Tuning a nanobody against the flagellar chaperone FliS

The target is the flagellar secretion chaperone FliS from Actinomycetes.

Target sequence: MMTNARAAYTEASVATASPARLLVMLYERLVLDVQRGLEAQQRGDFQETHRQLTHAQDIVMELQASLKADQFRGGYDLSALYGFLHRQLVMANIHKDASITDDCLALVTDLCETWRQAALESVSGPARTA

Starting nanobody, numbered sequentially along the chain: EVQLVESGGGLVQPGGSLRLSCAASGFTFSFSTTSWVRQAPGKGLEWVATIFGFTGDKDYVDSVKGRFTISRDNAKKSLYLQMNSLRAEDTAVYYCAKERFILGDIVSRGQGTLVTVSS

Here is the predicted structure of the unmutated complex.
Amino acid sequence: MMTNARAAYTEASVATASPARLLVMLYERLVLDVQRGLEAQQRGDFQETHRQLTHAQDIVMELQASLKADQFRGGYDLSALYGFLHRQLVMANIHKDASITDDCLALVTDLCETWRQAALESVSGPARTA
Amino acid sequence: EVQLVESGGGLVQPGGSLRLSCAASGFTFSFSTTSWVRQAPGKGLEWVATIFGFTGDKDYVDSVKGRFTISRDNAKKSLYLQMNSLRAEDTAVYYCAKERFILGDIVSRGQGTLVTVSS
């Protein structure tokens, strides 16, 4: 399969870390937002729920907007996942539904691990290039 | 923990049809990108078809386009390959595979099911 989903984001940043690391850090924050939102929902703190879940929604929208979906295999599938995730985070917040939030947490956690694996493969895996 | 079990292979004459099935467990099937790959005797693995987890979009190697159809049933956690107009060069062990989301490399596959196309 085609290689380089990571490259779809690469031109975005020159900050303090490599572009792949910056993507992973953004995903790590997304996981934290959803986790904190879930915890707030479970204790009935819906103001905190709203704050965390809307920040998560903003991250997802940024990820979708910056994705060059047509430049790699599966890019449109990932864009569809972002659309689904955004809708679910909105619904979890509006309906105060911790089960939706928990499902989102599992999904974003899996995505975060996928990108961590991609970052590790760029260090130790095949030196790939188009 | 991830399990993929293929079935439906057999001996068929050229021009015939077979339908392969794959029972999946141990992962969230509905969001997973899954594929069929095959290995002809003495050759390496060849990708055959993929169905993408979220869009349901389908993609095929050129040599099977118009003859093979990949499909899935999320309720039954099953992947299928309908193979029509079979040719001798389709003879292979066919494997059901789970792809790593986004990256597309094969992270799990089953034991395979043999398809033999001969007169």

All structures and outcomes here come from computation, and none has been measured.

Trial 1 is F52->V in the binder's CDR2, where the phenylalanine lies against target residues R73, G74 and D77. Introducing it is predicted to lower binding sharply. The variant has no reliable placement on the target, probably because valine cannot cover the surface the ring did. The start remains the running best.

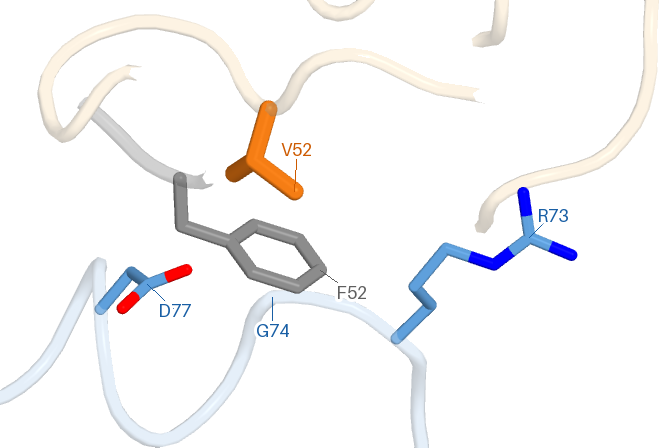
F52->V beside target R73, G74 and D77, with the old side chain gray, the new one orange and target residues blue. In every panel, a dashed line is a polar contact in that particular model; some don't hold up in repeat predictions, and the text doesn't count them.

Trial 2 makes G104->R in CDR3, at a glycine that just grazes target R73. Computationally, this binder compares very unfavorably with the running best. No convincing complex emerges, and a bulky positive side chain may both crowd and repel R73.

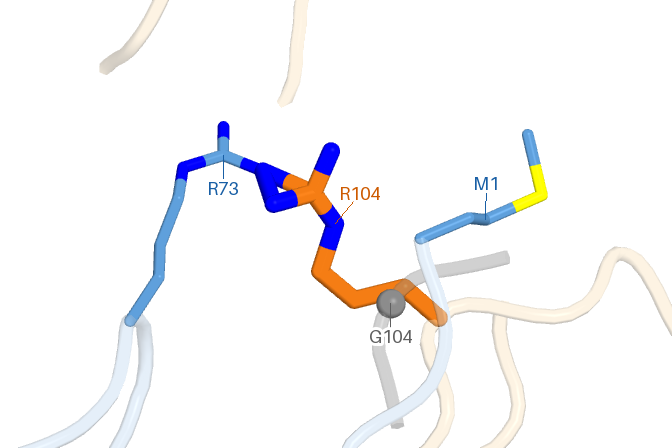
G104->R with target M1 and R73.

Trial 3 tests F31->Y in CDR1, whose ring rests on target F84. With this mutation, predicted affinity rises, and Y31 is carried forward. Tyrosine keeps the F84 contact and adds a hydroxyl, but no new partner appears at this stage to explain the gain.

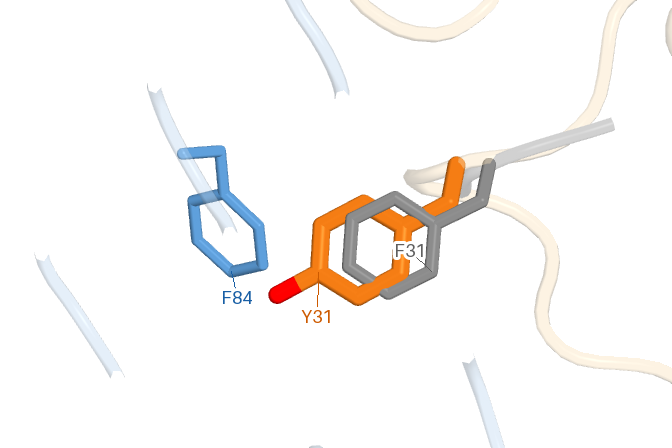
F31->Y next to target F84.

Trial 4 is T33->V, at a CDR1 threonine in marginal contact with target D77. Predicted affinity goes down, so T33 stays. Valine makes equally little contact. The two are similar in shape, so perhaps a hydroxyl suits the surroundings of this acidic residue better than a methyl does.

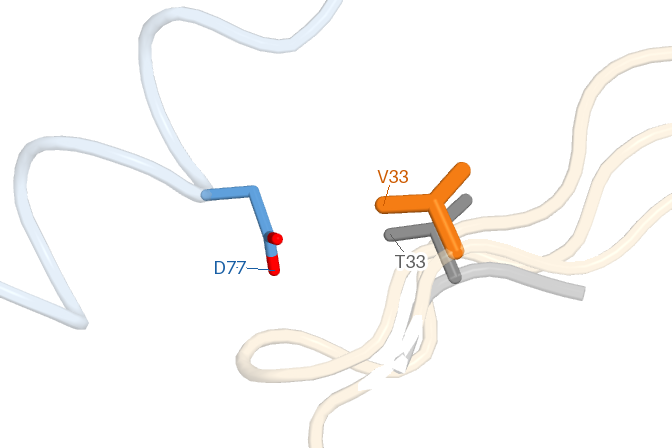
T33->V near target D77.

Trial 5 makes F101->L in CDR3, where the ring meets target D77, L78, L81 and L111. As far as modelled binding goes, the mutation is about neutral, and it is not kept. Leucine holds on to only L81 and L111, and binder G53 loses its backbone hydrogen bond to D77. An aliphatic side chain apparently covers enough of this hydrophobic patch.

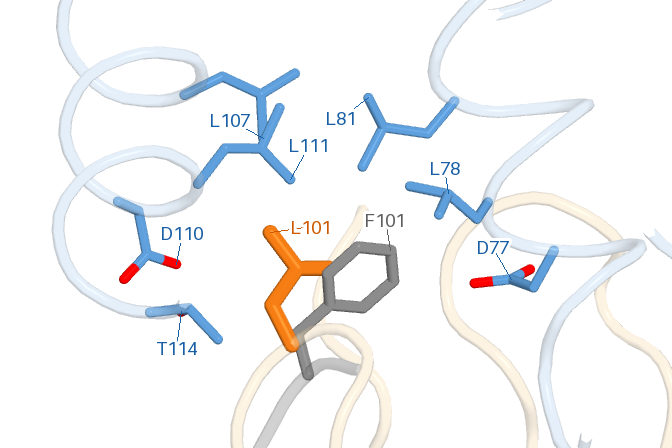
F101->L among target D77, L78, L81 and L111.

Trial 6 changes CDR2 with T55->Y. The threonine sits against target D77 and hydrogen bonds to it through both backbone and side chain. The predicted outcome for binding is a steep decline. The binder no longer docks convincingly, which suggests that a large ring does not fit this snug polar site.

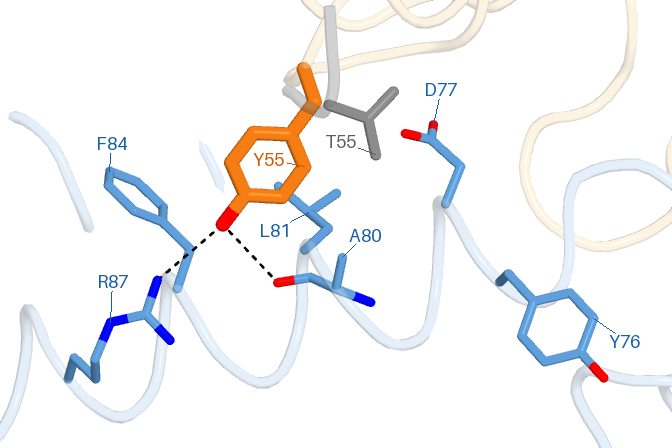
T55->Y with target Y76, D77, A80 and nearby residues.

Trial 7 is F54->W in CDR2. F54 makes a backbone hydrogen bond to target D77 and touches D77, A80, L81, F84 and L107. Introducing tryptophan is expected to lower binding. Most contacts survive, but the one with A80 goes, and binder Y31 comes off target F84. The larger ring may disturb how the two binder aromatics share this surface.

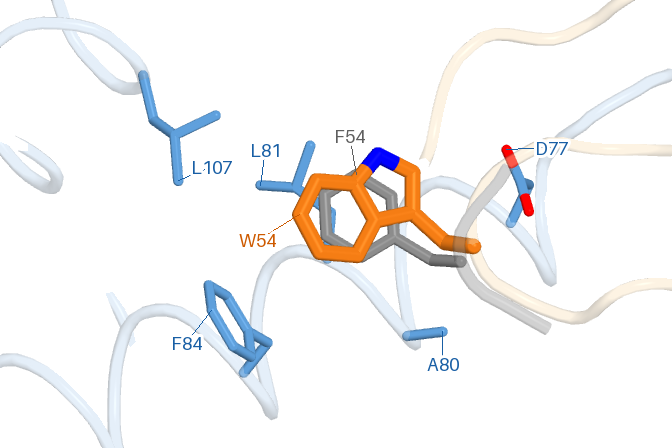
F54->W against target D77, A80, L81, F84 and L107.

Trial 8 tries T55->S, trimming a methyl from the binder threonine that bonds to target D77. Computationally, it binds comparably to the running best, and T55 is retained. Serine keeps the backbone bond and packing but drops the side-chain bond. Elsewhere in the binder, T33 gains a hydrogen bond to D77, G53 loses its own, F54 stops packing there, and R100 loses its salt bridge to target E121. The side-chain bond at 55 looks dispensable, perhaps because T33 compensates.

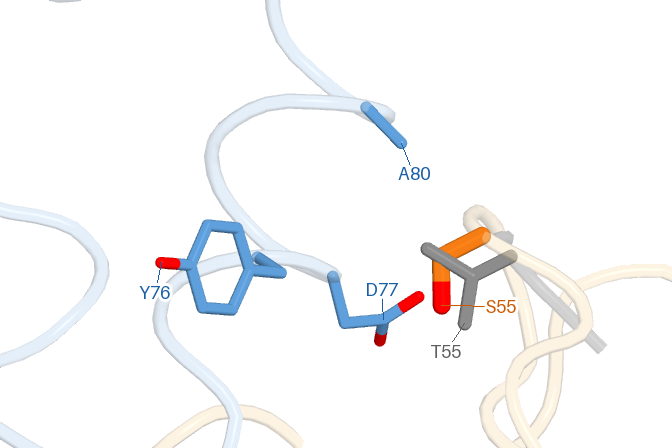
T55->S beside target Y76, D77 and A80.

Trial 9 makes G53->H in CDR2, where the glycine backbone hydrogen bonds to target D77. With histidine, predicted affinity falls. The binder shifts and residue 53 only brushes D77, although binder Y31 reaches target L107 and binder T55 reaches target Y76. Making room for the ring probably costs more than these contacts return.

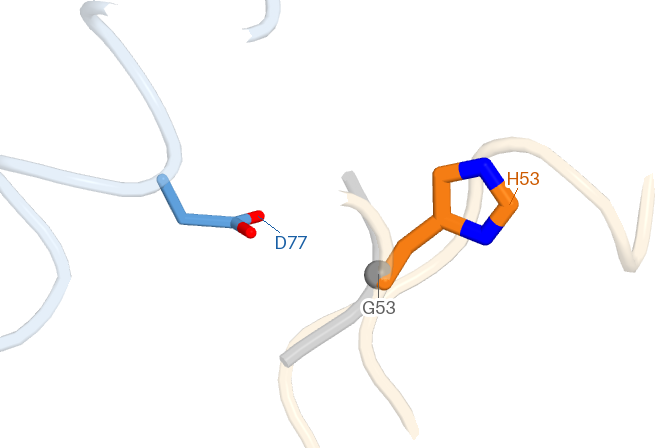
G53->H near target D77.

Trial 10 tests G53->A at that same glycine, with its backbone bond to target D77. Predicted affinity goes up, and A53 joins Y31 in the running best. Alanine also only brushes D77, and the same contacts with target L107 and Y76 appear, so these alone cannot explain the difference from histidine. A methyl may steady the loop while being small enough to fit.

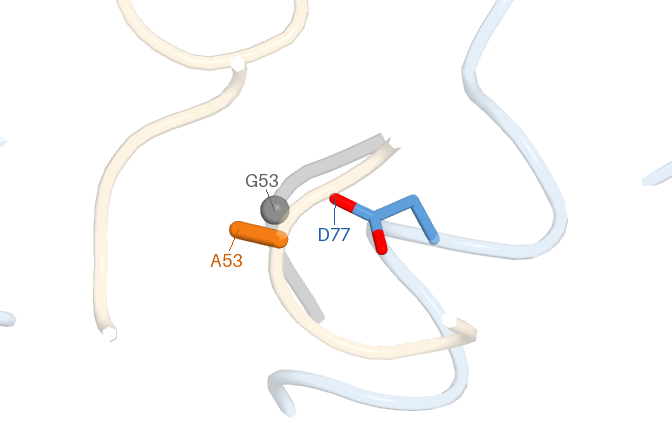
G53->A near target D77.

Trial 11 is F54->R, replacing the binder ring that now covers target D77, A80, L81 and F84. For predicted binding, this is highly detrimental. No dependable bound arrangement is found. Arginine could in principle pair with D77, but the rest of the patch is nonpolar and likely a poor home for a charge.

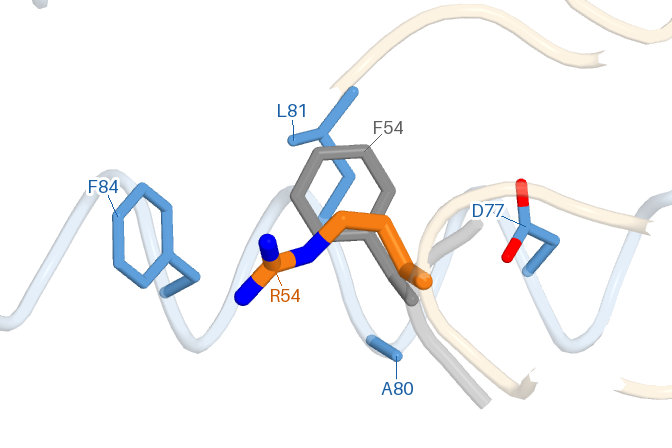
F54->R with target D77, A80, L81 and F84.

Trial 12 changes CDR3 with I102->H, at an isoleucine nestled against target L78 and W115. The computed outcome for binding is a decline. Histidine keeps L78 and touches and hydrogen bonds to D77, but leaves W115. Binder F101 picks up target L107 and D110, while binder D105 comes close to the similarly negative target E121. The lost hydrophobic contact and the repulsion plausibly outweigh the additions.

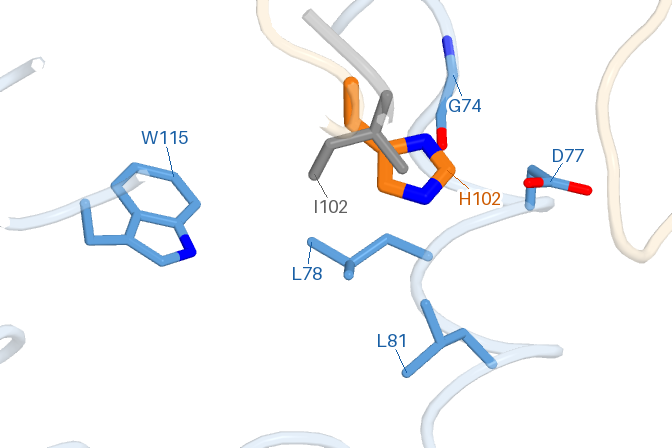
I102->H among target D77, L78 and W115.

Trial 13 makes A53->V, enlarging the binder alanine that lightly touches target D77. Introducing it is predicted to lower binding greatly. Valine does make a backbone hydrogen bond to D77, so the contacts do not explain the loss. Its branching close to the backbone may strain the loop.

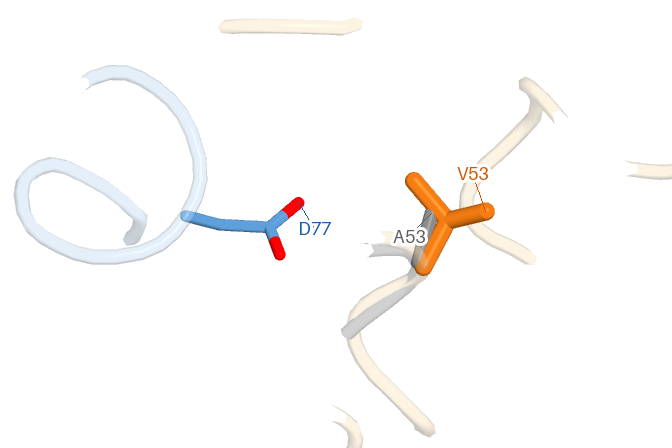
A53->V beside target D77.

Trial 14 tries F52->L at the binder ring spanning target R73, G74 and D77. Computationally, the variant binds far less favorably than the running best. As with valine, it cannot be placed with confidence, suggesting that hydrophobicity is not enough here and the flat aromatic face matters.

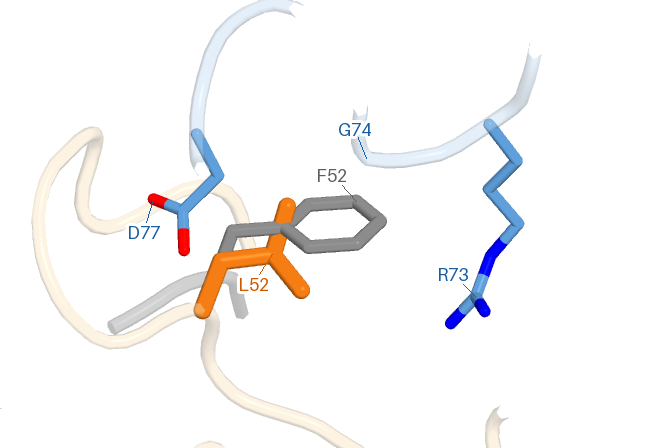
F52->L with target R73, G74 and D77.

Trial 15 is F52->K, at the same ring over target R73, G74 and D77. With lysine, predicted affinity falls steeply. Again there is no trustworthy complex. A flexible chain is probably a poor substitute for the ring, and R73 could offset any attraction to D77.

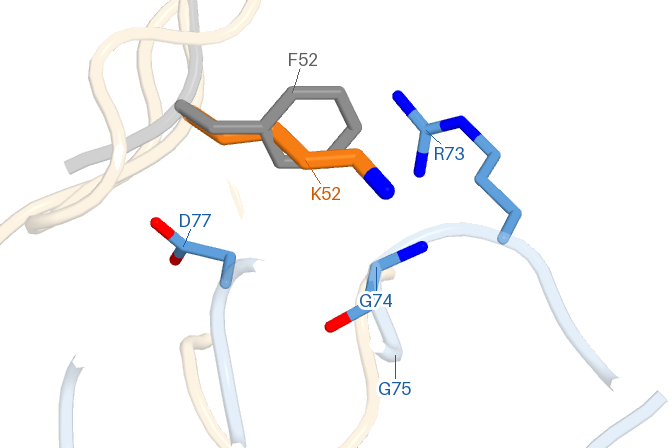
F52->K laid onto the earlier design's pose, with target R73, G74, G75 and D77.

Trial 16 tests F54->Y, adding a hydroxyl to the binder ring on target D77, A80, L81 and F84. Predicted affinity goes down. All those contacts persist, as does the backbone bond to D77, so they offer no explanation. One possibility is the cost of partly burying a hydroxyl without a partner.

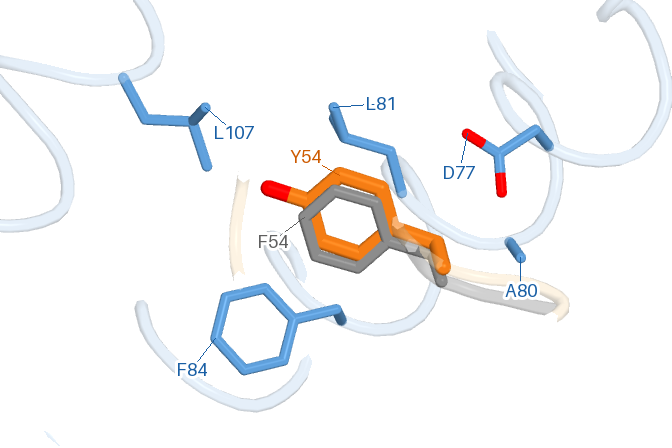
F54->Y against target D77, A80, L81 and F84.

Trial 17 makes F101->Y in CDR3, where the ring currently touches target L81 and L111. As far as modelled binding goes, the mutation is beneficial, and it is carried forward. Tyrosine keeps both contacts, adds packing against D77 and L78, and hydrogen bonds to their backbones and to the D77 side chain. Binder I102 gains target F72, while binder T55 loses target Y76. The hydroxyl likely pays off because it finds polar partners while the ring stays on the leucines.

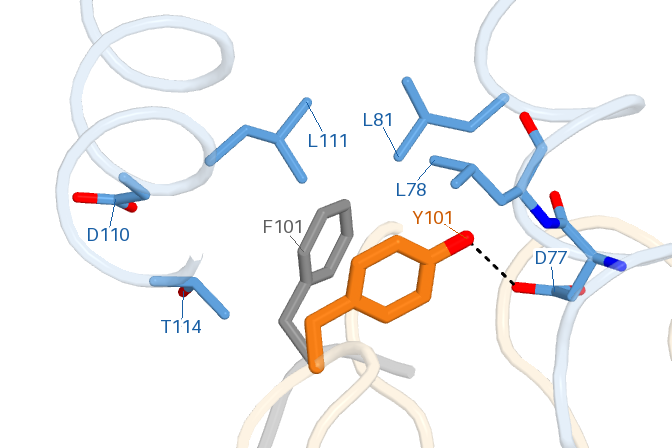
F101->Y among target D77, L78, L81 and L111.

Trial 18 changes CDR3 with I106->M, at a residue with no consistent target contact. The predicted outcome for binding is a decline, so I106 stays. Methionine has no lasting contact either, but binder I102 trades target F72 and L78 for T114. This points to an indirect effect on the shape of the loop.

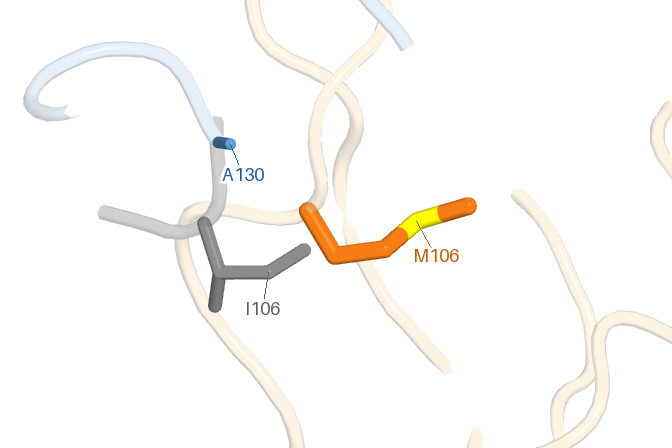
I106->M with target A130.

The best design overall carries F31->Y, G53->A and F101->Y. It has a confidently modelled interface and is predicted to bind far better than the start.

Final sequence: EVQLVESGGGLVQPGGSLRLSCAASGFTFSYSTTSWVRQAPGKGLEWVATIFAFTGDKDYVDSVKGRFTISRDNAKKSLYLQMNSLRAEDTAVYYCAKERYILGDIVSRGQGTLVTVSS

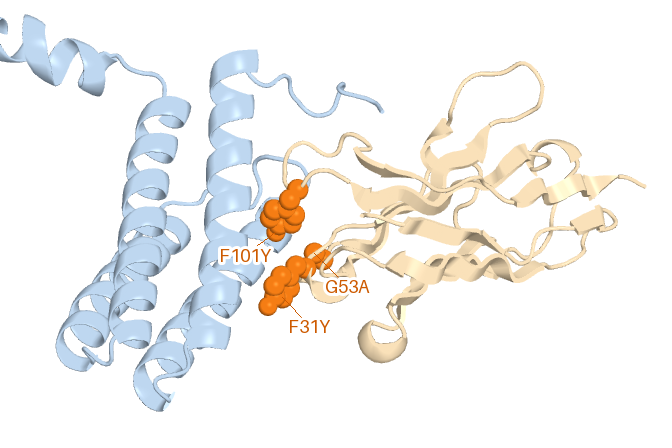
The whole final complex, with the target pale blue, the binder pale orange and side chains that differ from the start as orange spheres.

The predictions favor a binder that surrounds target D77 with hydrogen bonds and covers the neighboring hydrophobic helix surfaces. In the final model, those bonds come from the binder's backbone at 53, 54 and 55 and from the side chains of T55 and Y101. Target R73 is held by a hydrogen bond from binder T50, a salt bridge from E99 and the ring of F52.

On the binder, phenylalanine is favored at 52 and 54. Tyrosine is favored at 101 and at 31, which in the final model rests on target F84 and hydrogen bonds to target D103. Position 53 does best with alanine, 55 with a small threonine or serine, and 102 with hydrophobic isoleucine against target F72, L78 and W115.

The predictions argue against positive charges at binder positions 52, 54 and 104, aliphatic replacements at 52, larger rings at 54, and bulk at 53 or 55. They also favor leaving T33 and I106 alone, since even conservative mutations at residues with little or no target contact can lower predicted affinity.